# Shaping an antibody against a BsuPI domain protein

The target was the intracellular proteinase inhibitor BsuPI domain-containing protein from Halobacteria.

Target sequence: MSPADGPTGKREDRHGFDDTKSPITDALGKFVPQAIVKRSLSLSVRTDKETYAPGEPVELTVEIENRLPLPVAVHTPTHRLWGWTVDGELEASDEQIYLPESPSKLSFRAGERKVLTQTWNGLLKRVGDDDTPTRWVEPTCGVHEIGAYLALDGTRPEDTTEIRIAD

Starting antibody Fv, with heavy (H:) and light (L:) chains each numbered sequentially: VH: EVQLVESGGDLVKPGGSLKLSCAASGFTFDNYYMSWVRQTPDKRLEWVATIKHGGRLKYYPDSVKGRFTISRDNAKNTLYLQMSSLKSEDSAMYYCARNPRFSSEDPPYWGQGTLVTVSA VL: DIVMTQSPSSLTVTAGEKVTMSCTSSQSLFMSYNGKNRLTWYQQKPGQPPKVLIYWASNRDSGVPDRFTGSGSGTDFTLTISSVQAEDLAVYYCQNYYANRLTFGGGTKLELK

In silico complex, binder last:
């Protein structure tokens, strides 16, 4: 699942729906200021191994936890809910990505922990221009940073970890 | 007000051990990665250790790996550095540091330091 | 794995002169996801601990005078003092944060004549 696609699964059609559920619980989370909600969400990232060969795929696991005993929701300015990085580059790429304003919502039940997975193919994407094609290059041997973040305005829950790439 | 107060620096003999402490206040301690940084007599700054907010994940340069252990007690808002097998090149002023959070405009912050001298 | 190189190692200037010092990184410090560089400048006056001067390569910390300017991106960074004053006598360090590691430059010592 791509970070740009994010988690989905919201119910859409509500005509004829049951009023005795969710609205009261969801409303309780709205009493918490968004600045507090954002700081109460924790994000962690880990990888399947500590050391990899050049070009070996890396499995990322990202966990996002609502530390409040109340359901909460946060909004992202675009459809991107979260992102992952290699050495500070979004999706291990030098591509400039423009995402138009398209606010999205991410909701958590009280104490909920969401688990997200992503595979990095172990290569860096280097976009070309009119004269050069897109290239996929191996990262250098040594220590590399793997990061993840929740794509909120302002304060973003985030985490980083390290891996080693060695022959 | 953010405060980091180091303690435990002392004169020790080579091969000896020492435990440094850093008391933190004025911020939510368990939201931040914490580091130890040292300044040697020649004024070089050297990273010594980093610990993530959960306390389980720790990182060290090769110069101290296996000899130093960083730890934290989030209930006491305290950072520690356990040093063993000390060498003369470990003589330095040791600073407790709060790592920055680049996504939230929280700059780094350093304590005042505690002096460690390793001498026969 | 990142090497930070500062130059020059020392400078002697007169008050009022413009001073420029450089910091280079063996790897890019640019974070494309937020458009920022992971580069901090520190000032250390004699007998004091290091103090944050500029973070994210160009942002002055609270209370830092306008004469201090950080610039650059990627691998090459510059600290400029537009008109050096007596209180600027210090050693200046650049530093990055990468993969939960901190790496420092060797420092540039600023002296006044």
């Amino acid at each position: 699942m791509s970070p740009a696609d994010g988690p989905t699964g919201k119910r859409e059609d509500r005509h004829g729906f049951d009023d005795t559920k969710s609205p009261i619980t969801d409303a309780l989370g709205k009493f918490v200021p968004q600045a507090i909600v954002k700081r109460s969400l924790s994000l962690s990232v880990r990888t399947d191994k500590e050391t990899y060969a050049p070009g070996e795929p890396v499995e990322l696991t990202v966990e996002i936890e609502n530390r409040l005993p109340l359901p909460v929701a946060v909004h992202t300015p675009t459809h991107r809910l979260w992102g992952w990085t290699v050495d500070g580059e979004l999706e291990a790429s030098d591509e400039q990505i423009y995402l138009p304003e398209s606010p999205s919502k991410l909701s958590f039940r009280a104490g909920e922990r969401k688990v997200l997975t992503q595979t990095w193919n172990g290569l860096l994407k280097r976009v070309g221009d009119d004269d050069t094609p897109t290239r996929w290059v191996e990262p250098t041997c040594g220590v590399h940073e793997i990061g993840a973040y929740l794509a909120l305005d302002g304060t973003r829950p985030e985490d980083t970890t390290e891996i080693r790439i060695a022959d | 007000e953010v405060q980091l107060v180091e303690s435990g620096g002392d004169l020790v003999k080579p091969g000896g051990s020492l435990k440094l402490s850093c008391a933190a206040s004025g911020f939510t301690f368990d939201n931040y990665y914490m580091s130890w940084v040292r300044q040697t007599p020649d004024k070089r700054l050297e990273w010594v250790a980093t610990i993530k907010h959960g306390g389980r994940l720790k990182y060290y340069p090769d110069s101290v790996k296996g000899r130093f252990t960083i730890s934290r007690d989030n209930a006491k808002n305290t950072l520690y550095l356990q040093m063993s097998s000390l060498k003369s090149e470990d003589s330095a002023m040791y600073y407790c540091a709060r790592n920055p959070r680049f996504s939230s405009e929280d700059p780094p912050y350093w304590g005042q330091g505690t002096l460690v001298t390793v001498s026969a | 794995d990142i090497v930070m190189t500062q130059s020059p190692s020392s400078l002697t200037v007169t008050a009022g002169e413009k001073v420029t010092m450089s910091c280079t990184s063996s790897q890019s410090l640019f974070m494309s996801y937020n458009g920022k560089n992971r580069l901090t400048w520190y000032q250390q006056k004699p007998g004091q601990p290091p103090k944050v001067l500029i973070y994210w390569a160009s942002n002055r910390d609270s209370g830092v005078p306008d004469r201090f300017t950080g610039s650059g991106s990627g691998t090459d960074f510059t600290l400029t003092i537009s008109s050096v004053q007596a209180e600027d006598l210090a050693v200046y360090y650049c530093q990055n944060y990468y993969a939960n590691r901190l790496t420092f430059g060797g420092g540039t010592k600023l002296e006044l004549k």

All structures and binding outcomes described here were predicted by computer rather than measured.

## Around target Glu145 and Glu162

The first round changed L:arginine 38 to histidine in CDR-L1, and the variant ranked far worse than the starting design. L:Arg38 had formed a salt bridge with target Glu145 and a hydrogen bond to the backbone of target Asp87. Histidine is shorter and mostly uncharged, so it probably could not replace that pairing, although the variant could not be placed reliably on the target.

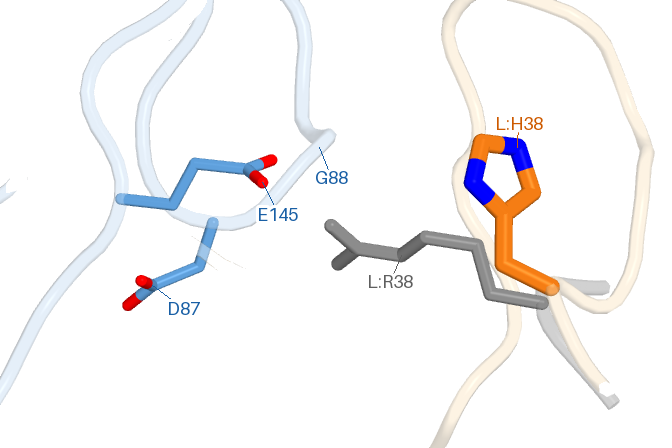
L:arginine 38 to histidine near target Asp87 and Glu145, with the old side chain gray, the new one orange and target residues blue. Only one of the repeated predictions is pictured each time, with dashes for its possible hydrogen bonds; the discussion ignores those that don't recur across predictions.

Changing H:tyrosine 59 to histidine in CDR-H2 was predicted to make binding much weaker. The tyrosine had rested against target Glu162. No dependable model of the new complex emerged, so it was only an inference that the smaller, more polar ring covered that surface less well.

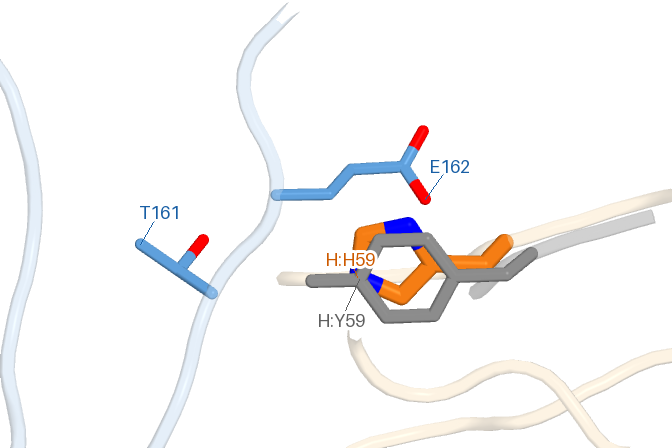
H:tyrosine 59 to histidine beside target Thr161 and Glu162.

The next round combined H:serine 104 to leucine in CDR-H3 with L:arginine 101 to alanine in CDR-L3, and ranked far worse. H:Ser104 had lain against target Thr155, while L:Arg101 had made a salt bridge with target Glu162. Either the lost charge or crowding by leucine could have been responsible, but the variant's position was uncertain and neither substitution was tried alone.

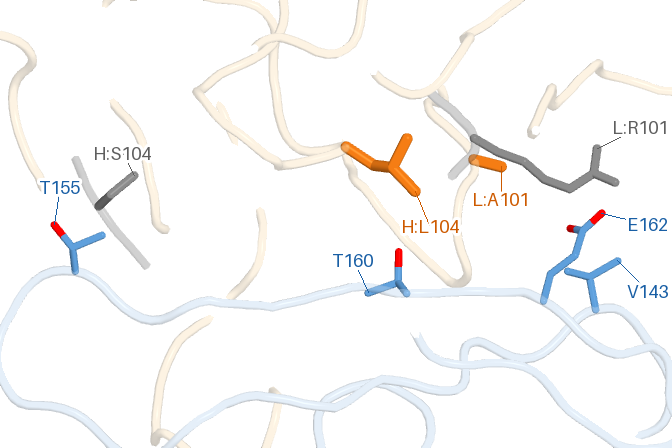
H:serine 104 to leucine and L:arginine 101 to alanine, overlaid on the earlier design's pose near target Thr155 and Glu162.

A variant taking L:alanine 99 to serine in CDR-L3 ranked worse. The alanine had nestled against target Glu145 and hydrogen-bonded to it through its own backbone. Serine could in principle keep that bond, so its hydroxyl may have suited the snug site poorly, though the modelled complex was too uncertain to confirm this.

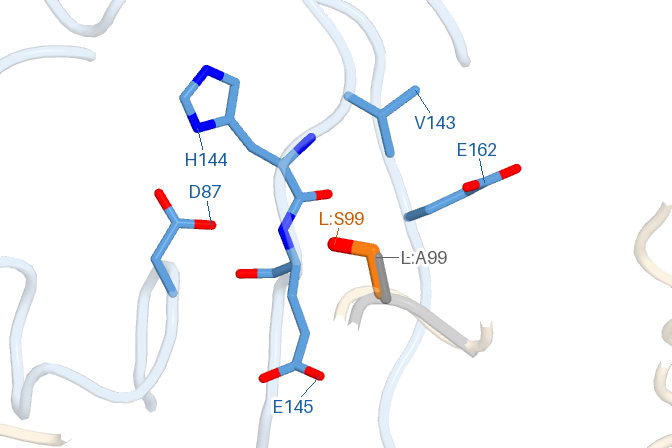
L:alanine 99 to serine, overlaid on the earlier design's pose near target Val143, His144 and Glu145.

Changing L:arginine 38 to glutamine gave much weaker predicted binding, and the starting design remained the best design so far. Again no trustworthy bound arrangement was found. Glutamine can donate hydrogen bonds but cannot form a salt bridge with target Glu145. Together with the histidine result, this suggested that the site needed arginine's charge, its reach or both.

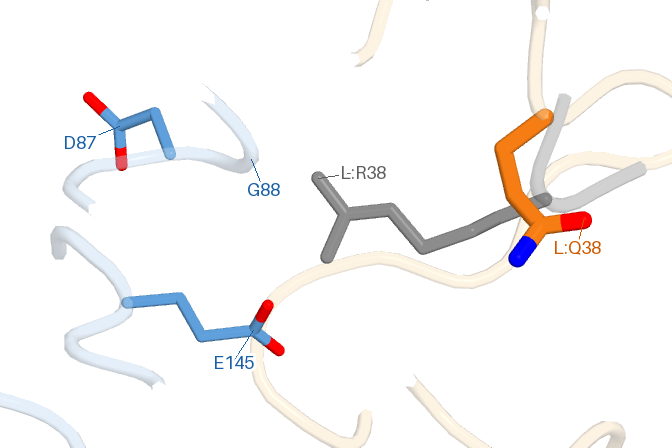
L:arginine 38 to glutamine near target Asp87, Gly88 and Glu145.

## The light-chain loops near target Tyr149 and Asp87

One round paired L:tyrosine 33 to leucine in CDR-L1 with L:tyrosine 98 to phenylalanine in CDR-L3. It ranked better, and both substitutions were carried forward. L:Leu33 kept the tyrosine's packing against target Thr85 and Tyr149, gave up a hydrogen bond to target Glu158 and gained one between its backbone and that of target Gly88. L:Phe98 lost hydrogen bonds to target Asp87 and the Val143 backbone, but lay against a broader patch made of target Asp87, Val143, His144 and Glu145.

Elsewhere, H:Arg101 gained a hydrogen bond to the backbone of target Arg156, and H:Phe102 met target Gly147. Close fit may have mattered more than the lost hydroxyl groups, although neither substitution could be credited separately.

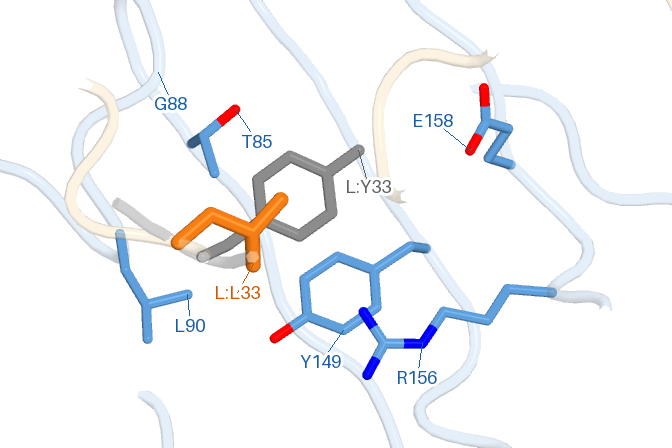
L:tyrosine 33 to leucine among target Thr85, Gly88, Tyr149 and Glu158.

## The heavy chain along target Glu158 to Thr160

Changing H:arginine 101 to lysine in CDR-H3 ranked worse than the new best design so far. Arginine had bonded to the backbone of target Arg156 and lain along target Glu158, whereas lysine only grazed the glutamate. H:Phe102 and L:Phe98 also lost some packing, though new light-chain contacts appeared with target Glu89 and Val143. Positive charge alone was apparently not enough, and contact with the glutamate may have counted for more.

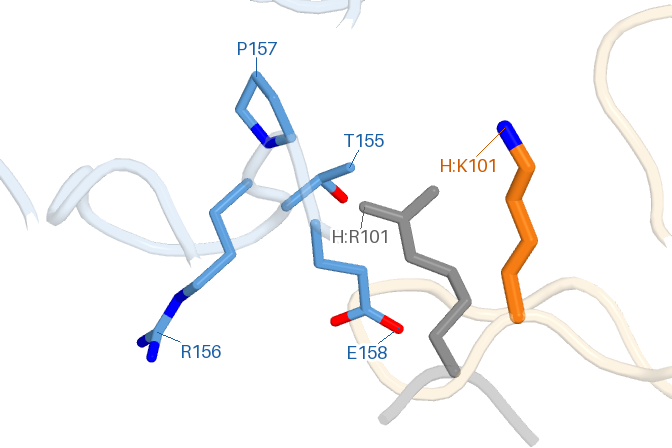
H:arginine 101 to lysine near target Arg156 and Glu158.

With H:tyrosine 33 to threonine in CDR-H1, the antibody was predicted to bind more weakly. Tyrosine had hydrogen-bonded to target Asp159 and the backbone of target Thr160. Threonine made no lasting contact, probably because it was too short to reach this strand. H:Phe102 also lost its contacts with target Gly147 and Thr160.

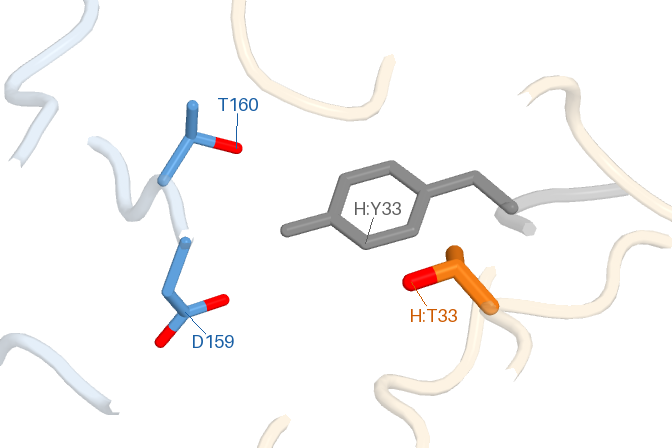
H:tyrosine 33 to threonine opposite target Asp159 and Thr160.

The substitution of H:serine 103 to threonine in CDR-H3 gave tighter predicted binding and was kept. Like serine, threonine hydrogen-bonded to target Glu158 through both its backbone and its side chain, but it also pressed against target Tyr149, Arg156 and Glu158. H:Arg101 gained a salt bridge with that glutamate, while L:Phe98 lost contact with target Val143. The extra methyl group plausibly filled spare room without disturbing the polar bonds.

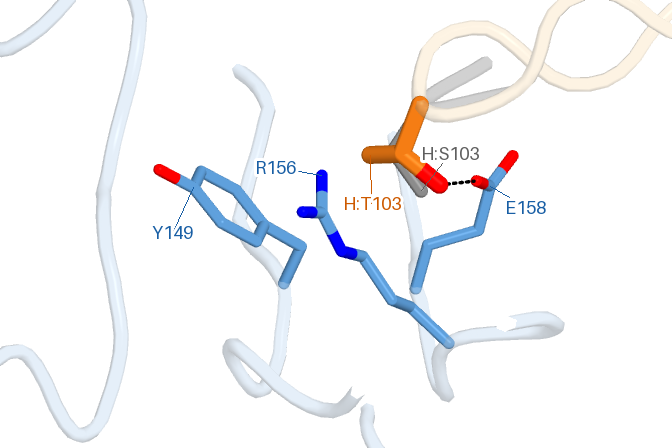
H:serine 103 to threonine among target Tyr149, Arg156 and Glu158.

Next door, H:phenylalanine 102 to tyrosine left the ranking about the same and was not adopted. The ring kept its contacts with target Gly147, Glu158 and Thr160. Packing against target Thr85 became a hydrogen bond, and contact with target Glu145 appeared. The new bond may only have repaid the cost of taking a hydroxyl out of water.

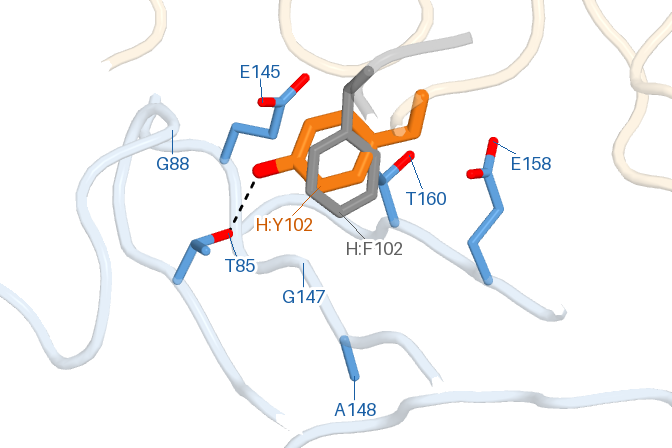
H:phenylalanine 102 to tyrosine near target Thr85, Glu145, Gly147 and Glu158.

Changing H:tyrosine 33 to histidine ranked better, and this variant became the best design so far. Histidine kept the hydrogen bond to target Asp159 but lost those to target Thr160. Nearby, H:Asp30 gained a salt bridge and H:Asn31 a hydrogen bond with target Arg67, and H:Lys52 bonded to the backbone of target Val45. Across the interface, L:Ser32 lost bonds to the backbones of target Gly88 and Leu90. The smaller ring may have let neighbouring residues settle closer while still reaching the aspartate, which threonine had not done.

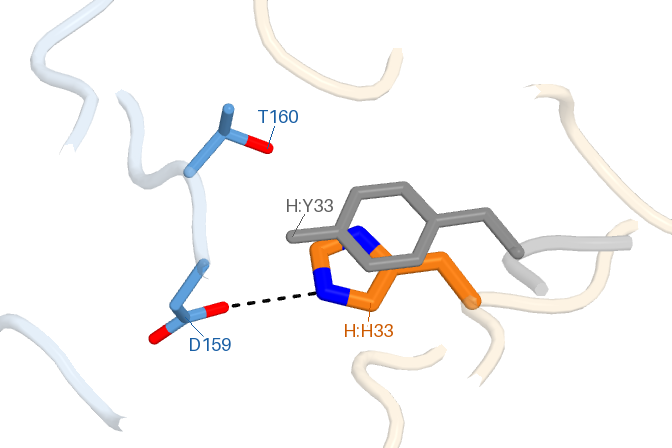
H:tyrosine 33 to histidine opposite target Asp159 and Thr160.

## Target loops at Arg67, Gly88 and Arg156

A round joining H:asparagine 31 to proline in CDR-H1 with L:serine 32 to glutamate in CDR-L1 ranked far worse. Proline gave up the hydrogen bond to target Arg67 and found no stable replacement. Like the serine, L:Glu32 bonded to the backbone of target Gly88, and it added a bond to that of target Leu90, but it brought a negative charge close to target Glu89. H:Lys52, H:Phe102 and L:Leu33 also lost contacts. Both the missing bond and charge repulsion were plausible causes, and this round could not separate them.

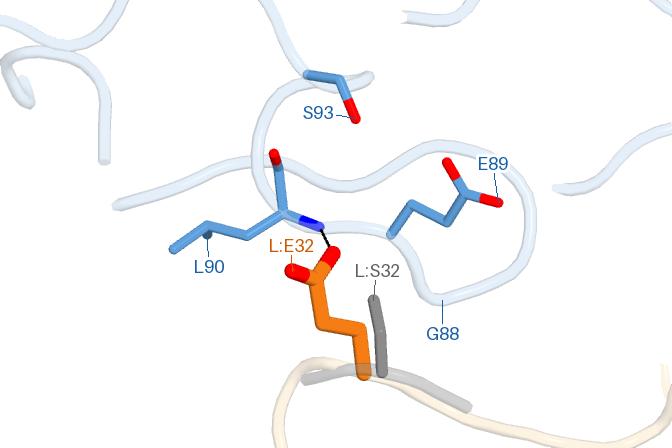
L:serine 32 to glutamate beside target Gly88, Glu89 and Leu90.

In CDR-H3, H:arginine 101 to proline together with H:threonine 103 to serine ranked about level with the best design so far, and neither was kept. Proline still lay against target Glu158 but lacked arginine's salt bridge and its bond to the backbone of target Arg156. H:Ser103 packed less widely than threonine, yet retained contact with target Tyr149 and the bonds to target Glu158, and its backbone gained a bond to target Arg156.

The contacts did not fully explain the tie. Proline might have stiffened the loop enough to offset the losses, and in this pairing, at least, the salt bridge appeared dispensable.

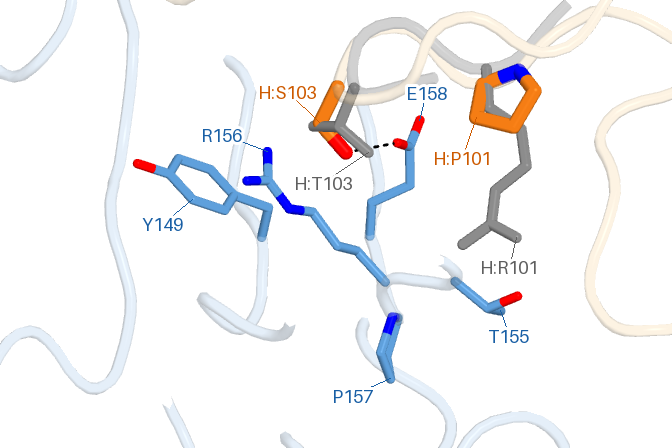
H:arginine 101 to proline and H:threonine 103 to serine near target Tyr149, Arg156 and Glu158.

Changing L:methionine 31 to lysine in CDR-L1 was predicted to weaken binding. Methionine had sat against target Gly88, whereas lysine merely brushed that residue and the acidic target Asp87 and Glu145. The antibody shifted, gaining hydrogen bonds to target Ser42 but losing others to target Arg67, Thr161 and Leu43. Despite the acids nearby, this position seemed better served by an uncharged side chain that could lie against the loop.

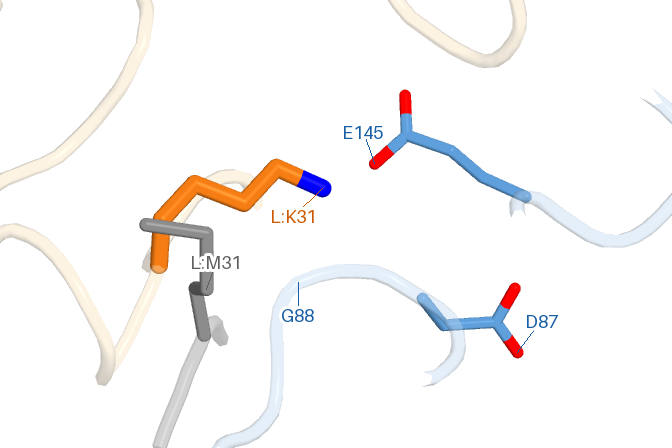
L:methionine 31 to lysine near target Asp87, Gly88 and Glu145.

## The CDR-H2 edge

The variant with H:histidine 53 to asparagine ranked worse. Histidine had hydrogen-bonded to the backbone of target Leu43, while asparagine made only glancing contact with target Asp159. L:Ser32 also lost its bond to the backbone of target Gly88. Although polar, asparagine probably lacked the reach or geometry to stand in for the ring.

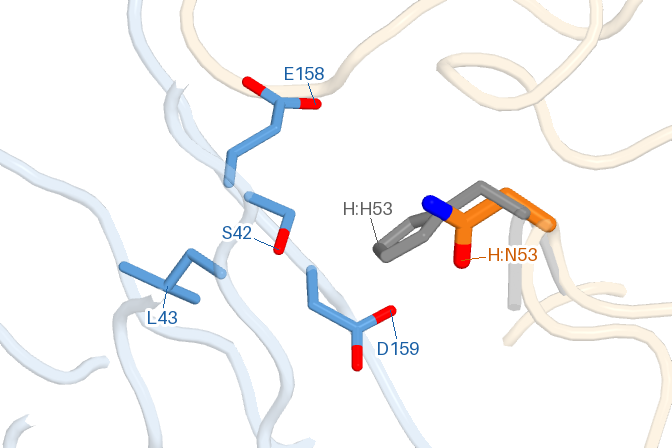
H:histidine 53 to asparagine near target Ser42, Leu43 and Asp159.

Changing H:leucine 57 to tyrosine made little difference to predicted binding, so leucine stayed. Leucine had only skimmed target Thr161, and tyrosine met target Arg46 just as lightly. Neither side chain appeared engaged enough to matter.

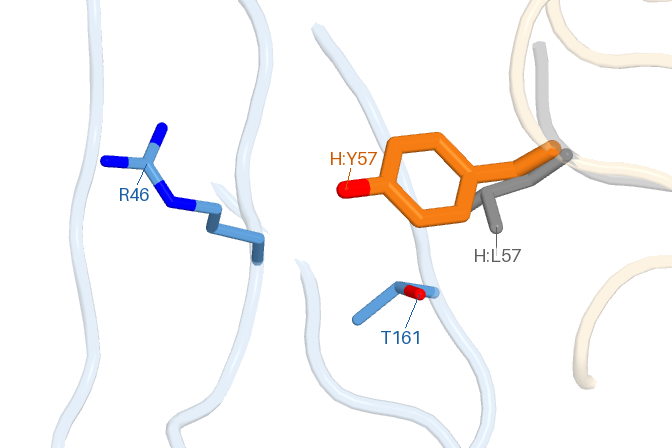
H:leucine 57 to tyrosine near target Arg46 and Thr161.

## The whole interface

The best design overall ranked far better than the start, and its interface was modelled with confidence. It carried L:tyrosine 33 to leucine, L:tyrosine 98 to phenylalanine, H:serine 103 to threonine and H:tyrosine 33 to histidine.

Final sequence: VH: EVQLVESGGDLVKPGGSLKLSCAASGFTFDNYHMSWVRQTPDKRLEWVATIKHGGRLKYYPDSVKGRFTISRDNAKNTLYLQMSSLKSEDSAMYYCARNPRFTSEDPPYWGQGTLVTVSA VL: DIVMTQSPSSLTVTAGEKVTMSCTSSQSLFMSLNGKNRLTWYQQKPGQPPKVLIYWASNRDSGVPDRFTGSGSGTDFTLTISSVQAEDLAVYYCQNYFANRLTFGGGTKLELK

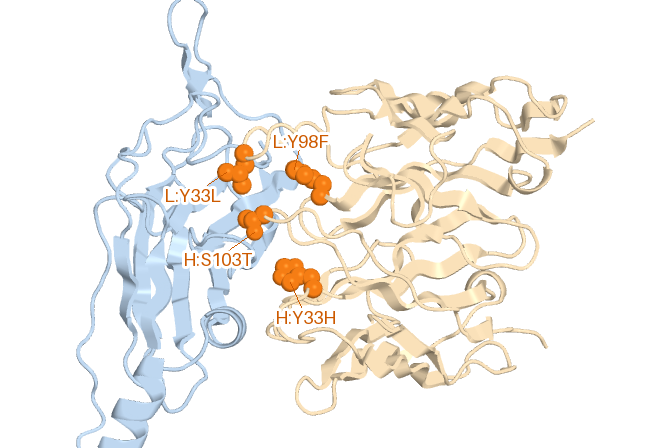
The final complex, with the target pale blue, the antibody pale orange and the side chains that differ from the start as orange spheres.

The predictions favored a binder that met this target's acidic strands with well-placed positive charges: L:Arg38 at target Glu145, L:Arg101 at target Glu162 and H:Lys52 at target Asp159. Of these, only L:Arg38 was tested alone. They also favored histidines able to reach hydrogen-bond partners, with H:His33 at target Asp159 and H:His53 at the backbone of target Leu43, while H:Asp30 and H:Asn31 engaged target Arg67.

Around target Glu158, the preference was for close packing combined with hydrogen bonds, supplied by H:Arg101, H:Thr103 and the aromatic H:Phe102, for which tyrosine served about as well. H:Tyr59 covered target Glu162. Over the target surface around Gly88, Glu145 and Tyr149, the favored side chains were nonpolar: L:Met31, L:Ala99 and, as a pair, L:Leu33 and L:Phe98.

The predictions argued against removing the light-chain salt bridges, shortening side chains until they missed their partners, and putting polar groups at L:Met31 or L:Ala99. Less certainly, they disfavored proline in place of H:Asn31 and a negative charge beside target Glu89.